Client: Which surface of the target does this binder cover?

Consultant: It lies across several strands of the UPF0125 protein COA68_06985, from Gammaproteobacteria, and follows a long loop to the helix beyond. The binder is a helical miniprotein of 94 residues.

Client: Here is the target sequence: MTDKISVEVAYALPDKQKIVQVDVDVGTSLSEVVRLSGIVNEFPDINLDDVKLGIFGKAVRTPDTELAREGDRVEIYRPLIIDPKQARANRAAKATADKAAAAKEPGTKEPGTKK

And here is the starting binder: SAAEADYDAFLDNLAAELGSDPLIRRFMRRLRRLLRRIRRIIRRNPGISVKRVNRIGKRAIKRIGRDLGFSDEAIDSVIARYFLLLMRVYQNMQ

This is the structural model for those sequences.
Amino acid sequence: MTDKISVEVAYALPDKQKIVQVDVDVGTSLSEVVRLSGIVNEFPDINLDDVKLGIFGKAVRTPDTELAREGDRVEIYRPLIIDPKQARANRAAKATADKAAAAKEPGTKEPGTKK
Amino acid sequence: SAAEADYDAFLDNLAAELGSDPLIRRFMRRLRRLLRRIRRIIRRNPGISVKRVNRIGKRAIKRIGRDLGFSDEAIDSVIARYFLLLMRVYQNMQ
């Protein structure tokens, strides 16, 4: 007889989340657990070709070969989209705009400089 | 405790993924302070819902990210990871 194990798959967006329970054969890889869960049907933004997995907050280096265990929760991590160069550019642009705004406020000078 | 391990794993995973750019180090430092505050809020308010704690952290992460020049997409990517962390924390509190 083929033994089954119970595994969970979790995914979150900033304002929506889901945990799916799936029963898989002993010897099923973490990547295959995600595929078998069907979670991409509800979250089509998941790109299985460019996805990172973790188990209880610890990233998995080889999800295609690492096997699931009874009671695991496989987490699907969205790519972290932080670009420090762009962030610095955004801050520099704000600083320039703030200086330009300050320069547009002329000092209190007497107008009529004519005789 | 298992809750403390969850917060530590979250921070370690993010730091390893994001690298050591000085701006990232500033972000991670502020995020660590935020998570200490989140832990205190949960401890002092037994029964507070995961949704309320998520809202508190989302607001703070947005403020931190915007101060550092992060895009809304970048901020949202961190918020999603934060929500996964909260789901683990609340599961372990049983």
């Amino acid at each position: 007889m083929t033994d089954k194990i119970s595994v969970e798959v979790a995914y979150a967006l900033p304002d929506k989340q889901k945990i799916v329970q799936v029963d898989v054969d002993v010897g099923t890889s973490l990547s295959e657990v995600v595929r078998l869960s069907g979670i991409v049907n509800e979250f089509p933004d998941i790109n299985l070709d460019d996805v990172k997995l973790g188990i209880f907050g610890k990233a998995v280096r080889t999800p295609d070969t690492e096997l699931a265990r009874e009671g695991d929760r496989v987490e699907i991590y969205r790519p972290l989209i932080i670009d420090p160069k762009q962030a610095r550019a955004n801050r520099a642009a704000k600083a320039t705009a703030d200086k330009a705004a300050a320069a547009k406020e002329p000092g209190t000078k007497e107008p009529g400089t004519k005789k | 405790s298992a809750a403390e391990a969850d917060y530590d794993a979250f921070l370690d995973n993010l730091a390893a993924e994001l690298g050591s750019d000085p701006l990232i180090r500033r972000f991670m430092r502020r995020l660590r302070r935020l998570l200490r505050r989140i832990r205190r809020i949960i401890r002092r308010n037994p029964g507070i819902s995961v949704k309320r704690v998520n809202r508190i952290g989302k607001r703070a992460i947005k403020r931190i990210g915007r101060d550092l020049g992060f895009s809304d997409e970048a901020i949202d990517s961190v918020i999603a990871r934060y929500f996964l962390l909260l789901m683990r924390v609340y599961q372990n509190m049983q």

Consultant: Every structure and outcome here is computed, with no laboratory measurement behind it. Each variant is built on the best design so far, the template, and compared with it.

Client: Could you tell me whether L18A with K58Y improves the binder's affinity?

Consultant: No, predicted affinity is steady. In helix 1, binder L18 rests against target L80 and I82, which alanine hardly reaches. In helix 3, lysine and tyrosine at 58 both just graze target P14. The template stays.

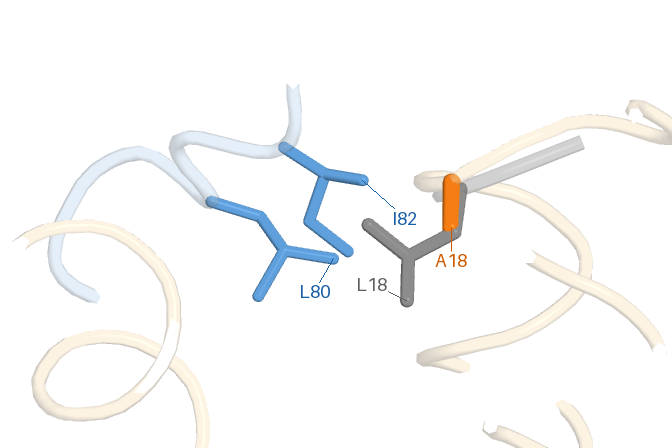
L18A beside target L80 and I82, with the old side chain gray, the new one orange and target residues blue. Each close-up shows one of several predicted models, with close polar atoms joined by dashes; only those that persist from model to model count as bonds in the text.

Client: With D67S and G69M, would you call the binder stronger or weaker?

Consultant: Weaker, by prediction, so neither is kept. Binder position 67 only brushes target R91 either way. Methionine at loop position 69 retains the backbone hydrogen bond to target N90 and adds packing against N90, R91 and K94. Perhaps the loop needs glycine's flexibility, though either mutation could be responsible.

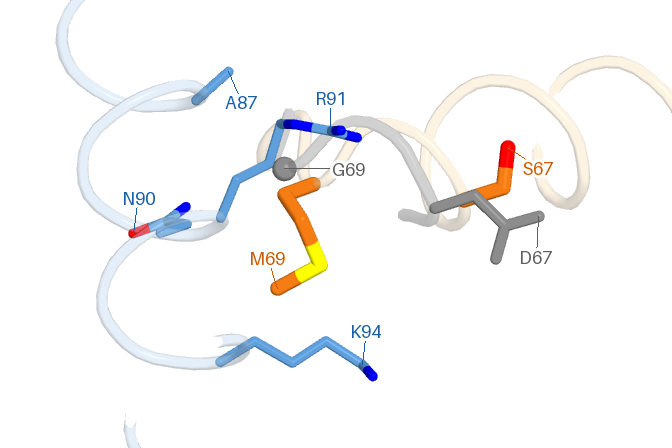
G69M and D67S with target A87, N90, R91 and K94.

Client: Claim: the variant with E17F and R81H binds about as well as the template. True or false?

Consultant: True, as modelled, and the template stands. Binder F17 trades a salt bridge with target K52 for contact with Y77, staying against L80. In helix 4, H81 still meets target Y77 but loses arginine's contact with L80 and its hydrogen bond to the R78 backbone.

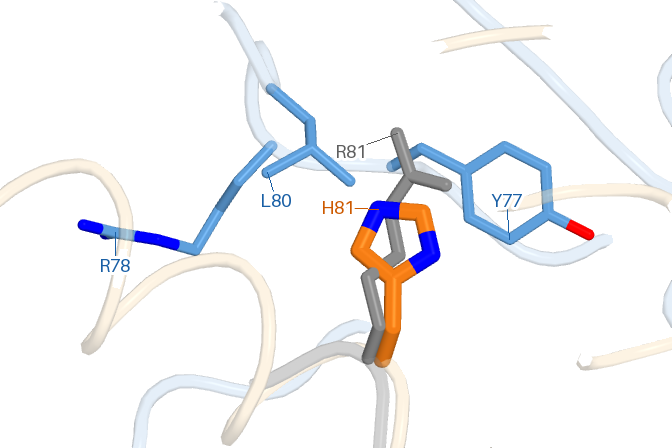
R81H with target Y77, R78 and L80.

Client: Given S77T and A80E, would the binder hold on more firmly?

Consultant: No, it is expected to hold about as firmly, so neither carries forward. In helix 4, threonine lies against target L80 and I81 but lacks serine's hydrogen bond to the I81 backbone. Binder E80 adds a salt bridge to target R78 and contact with A12 and P14. Gain and loss may cancel.

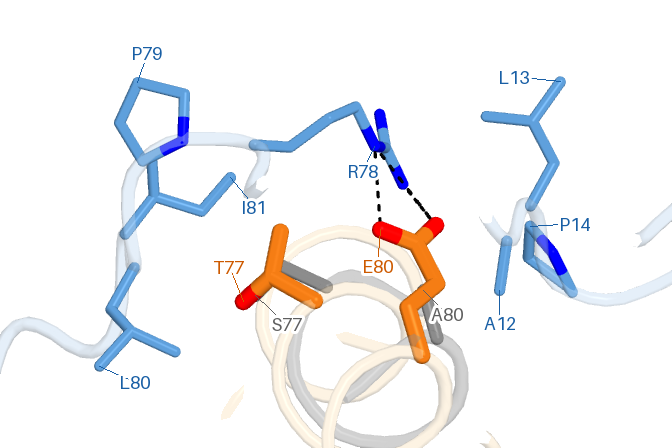
S77T and A80E with target A12, L13, P14 and R78 through I81.

Client: Does the variant with S77F and R81L bind less well than the template?

Consultant: Yes, far less well in the prediction, and it is dropped. The hydrogen bonds to the backbone of target I81 and R78 both vanish, and binder L14 and E17 come off target L80. Bulky F77 now sits against target Y77, R78 and L80, and may crowd a loop that neither new side chain can hydrogen bond to.

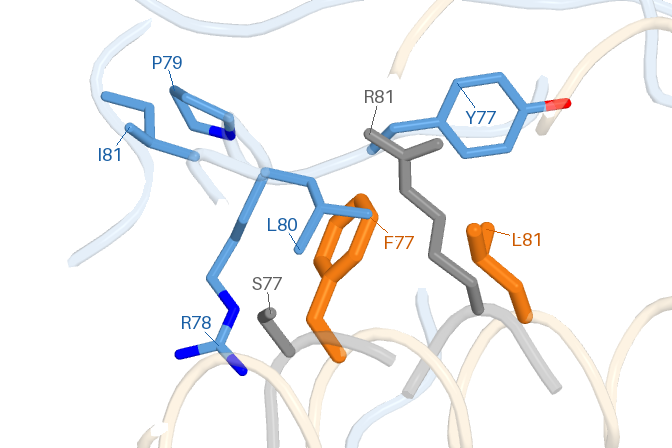
S77F and R81L with target Y77 through I81.

Client: Does the variant with E17F and F27S hold on more tightly?

Consultant: Seemingly not; its modelled grip stays similar. Binder F17 keeps contact with target L80 and loses the K52 salt bridge. In helix 2, F27 only skims target I82, so serine has little contact to forfeit. The template is unchanged.

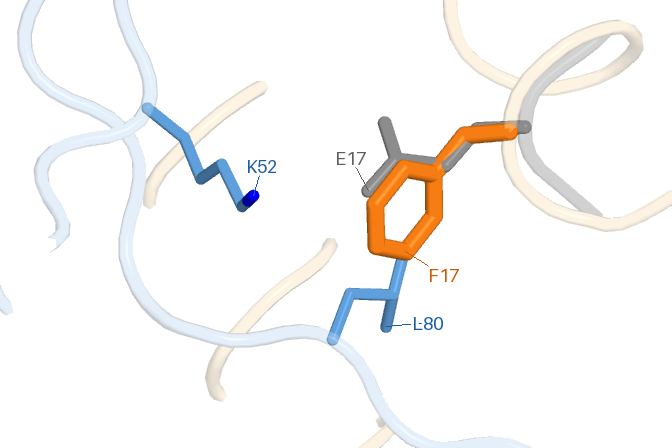
E17F with target K52 and L80.

Client: Can you tell me whether E17M with A80E improves affinity?

Consultant: No, predicted affinity drops, and the pair is set aside. Binder M17 loses the salt bridge to target K52, while E80 forms one with target R78. Both that loss and that gain also occur in variants that hold level, so the contacts don't explain the drop.

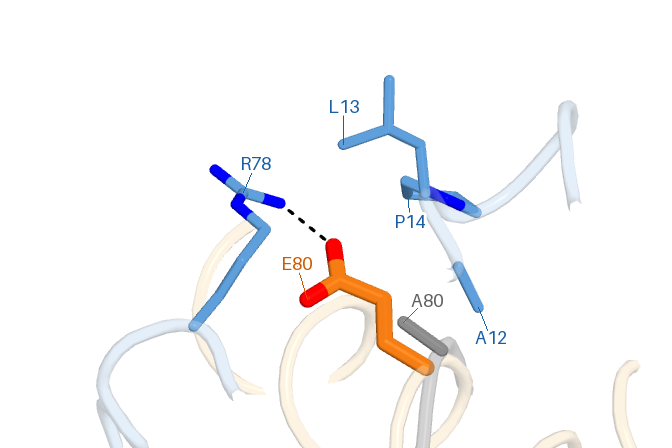
A80E with target A12, L13, P14 and R78.

Client: If F83L were made, would the binder be stronger or weaker?

Consultant: Neither; computed binding is comparable, and F83 stays. This helix 4 ring lies on target A12 and Q17, whereas leucine settles on P14. The patch seems to accept either hydrophobic shape.

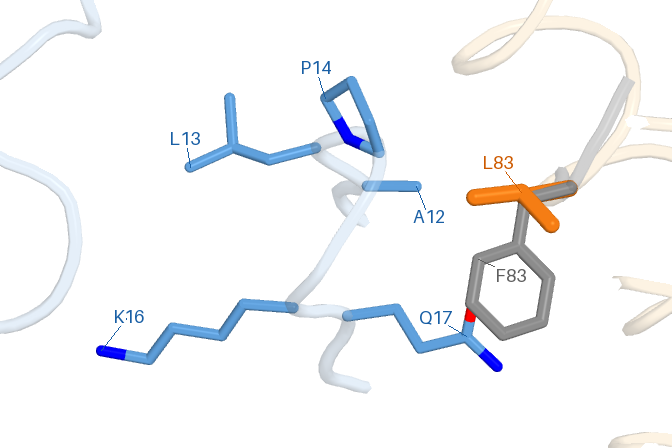
F83L with target A12, L13, P14, K16 and Q17.

Client: True or false: the variant with D6A and N54L and the template bind about equally?

Consultant: False; the variant is predicted to bind better and becomes the template. In helix 1, D6 has no stable target contact, while alanine nestles against target F56, a ring that plausibly prefers a methyl group to a charge. In helix 3, position 54 goes from grazing target P14 to grazing Q17. Neither mutation can be credited alone.

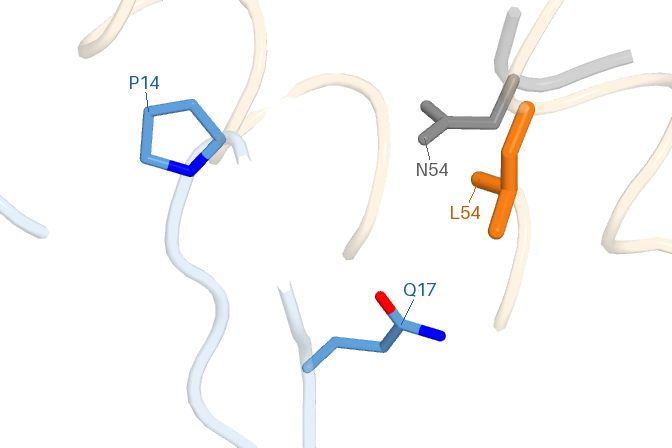
N54L with target P14 and Q17.

Client: With K51Q, would the binder hold the target more firmly?

Consultant: No, about as firmly, by prediction. Binder K51 makes no lasting target contact, and glutamine only just reaches target Q17, probably too peripheral a change to matter. The template keeps lysine.

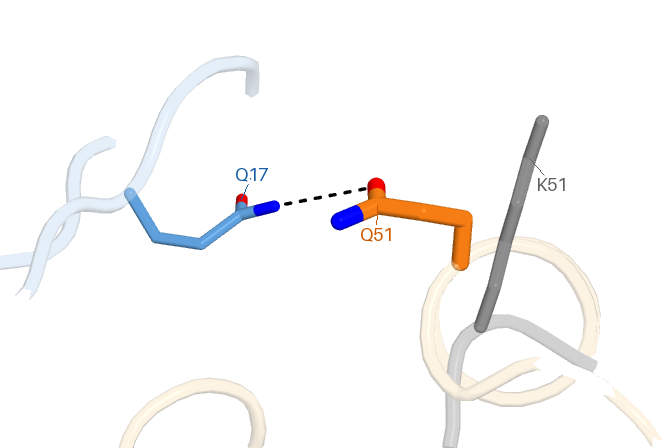
K51Q with target Q17.

Client: Does the variant with E17K and K58F bind less well than the template?

Consultant: No, it is modelled to bind better, and both mutations carry forward. Binder K17 stays on target L80 without the K52 salt bridge. F58 gives up a hydrogen bond to the target P14 backbone and merely brushes Q17. Meanwhile binder F10 gains contact with target F56 and G57, and binder N13 with G57. Helix 1 may sit better, though the two mutations' shares are unclear.

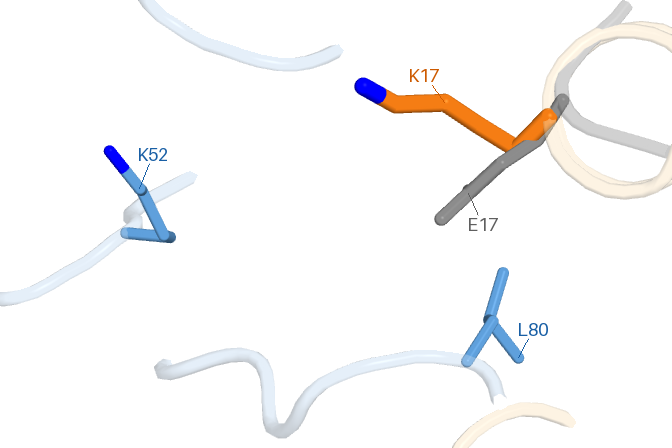
E17K with target K52 and L80.

Client: Does the D21W variant hold on more tightly?

Consultant: Seemingly not; its predicted grip loosens drastically, so D21 stays. This binder loop residue touches target P84 and forms a salt bridge with target R88. With tryptophan, the binder cannot be placed reliably, so the new contacts are unknown. Losing the charge pair, adding bulk, or both could be the cause.

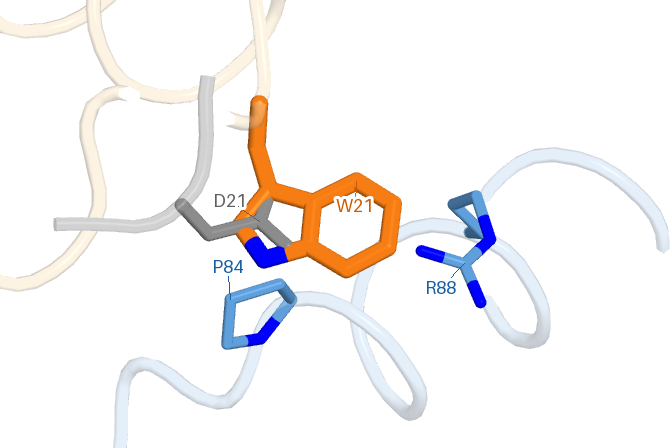
D21W with target P84 and R88.

Client: Could you say whether F10D with L68D improves affinity?

Consultant: No, computed affinity is steady, and the template stands. Binder D10 gives up the ring's packing on target F56 and G57 and sits near the like charge of E75. Position 68 in helix 3 stays at the fringe of target A87 and R91. The contacts don't clearly explain this tolerance.

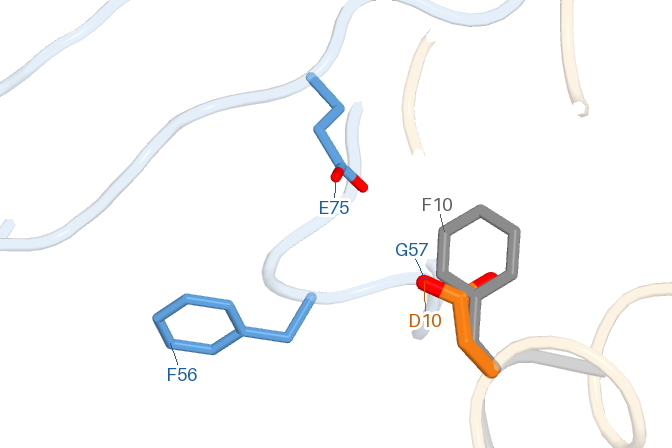
F10D with target F56, G57 and E75.

Client: Would A6E with K17M make a stronger or weaker binder?

Consultant: Weaker, as predicted here, so A6 and K17 remain. Binder E6 still meets target F56, and M17 adds target A59 to its L80 contact. A charge beside F56 may be unfavorable, but methionine at 17 also appears in an earlier weaker pair, so either could be at fault.

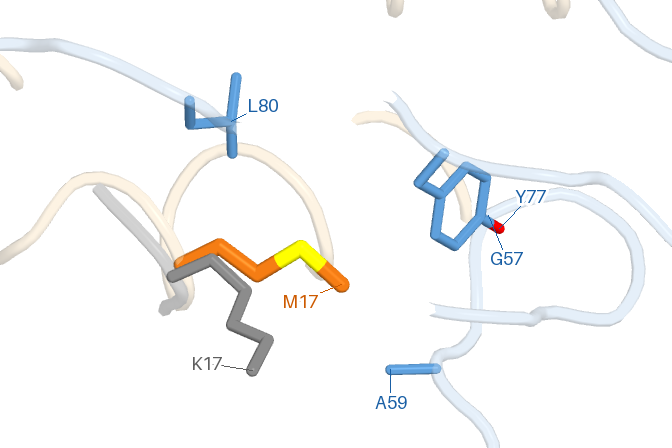
K17M with target G57, A59, Y77 and L80.

Client: Claim: the F58M variant and the template bind about equally. True or false?

Consultant: False; predicted binding improves, and this becomes the template. Phenylalanine skims target Q17, and methionine only skims P14. However, binder L54 now rests on target Q17, and binder I79 and F83 on target P14. Methionine may let these residues settle closer, being more flexible than a ring and free of lysine's charge.

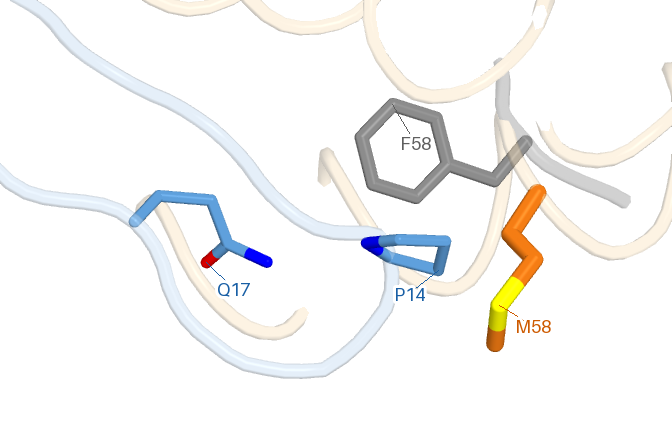
F58M with target P14 and Q17.

Client: Given F10Y and A80E, would the binder hold on more firmly?

Consultant: No, about as firmly in the prediction, and neither is kept. Binder Y10 covers target F56 and G57 as phenylalanine does. Where alanine makes only faint contact, E80 reaches target L13 and P14 and pairs with R78, again without a net gain.

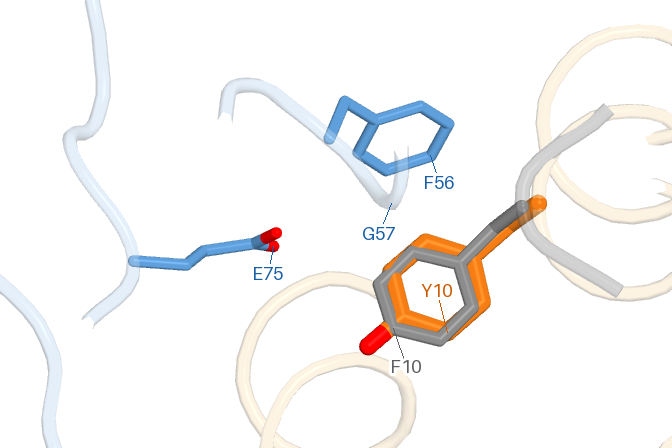
F10Y with target F56, G57 and E75.

Client: Does the variant with L68E and M87D bind less well than the template?

Consultant: Yes, far less well, as modelled, so it is discarded. Binder position 68 remains marginal. In helix 4, M87 lies on target Q17 and I19; aspartate swaps that for a salt bridge with R73, and binder F10 and N13 leave the target F56 and G57 patch. Since an acid at 68 is tolerated in an earlier pair, losing methionine's nonpolar packing is the likelier cause.

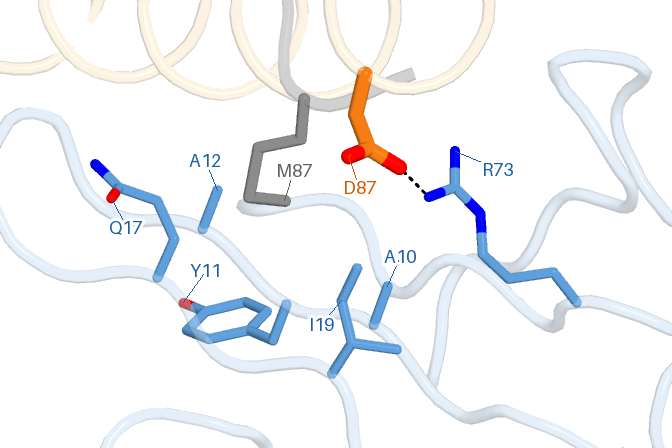
M87D with target A10, Y11, A12, Q17, I19 and R73.

Client: Which design ranks highest overall?

Consultant: The one carrying D6A, E17K, N54L and K58M relative to the start. It is predicted to bind far better than the starting binder, with a confidently modelled interface. Its sequence is: SAAEAAYDAFLDNLAAKLGSDPLIRRFMRRLRRLLRRIRRIIRRNPGISVKRVLRIGMRAIKRIGRDLGFSDEAIDSVIARYFLLLMRVYQNMQ

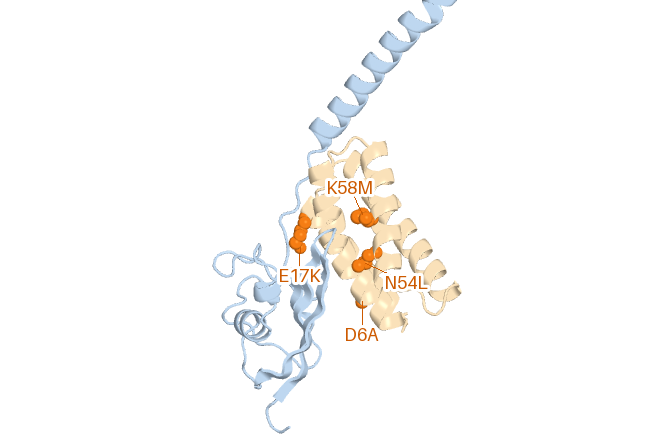
The whole final complex, with the target pale blue, the binder pale orange and side chains that differ from the start as orange spheres.

Client: What does this target want from a binder?

Consultant: The predictions favor a largely nonpolar face with a few polar anchors. On helix 4, binder F83, L84 and M87 cover the target strands around A12, Q17 and I19, with leucine also acceptable at 83. Binder S77 and R81 hydrogen bond to the backbone of the target's long loop, while binder L14, L18, I24 and F70 surround its L80 and I82. Binder D21 supplies a small acidic partner for target R88.

At the edges, they favor alanine at binder position 6 against target F56, leucine at 54, lysine at 17 and methionine at 58. Only the last of these has its benefit shown in isolation.

They argue against tryptophan at 21, against large hydrophobic residues replacing S77 and R81 together, and probably against an acid at 87. Methionine at 17 or 69 appears only in pairs predicted to be weaker. An extra salt bridge is not enough by itself: no variant that adds one from position 80 or 87 improves predicted binding.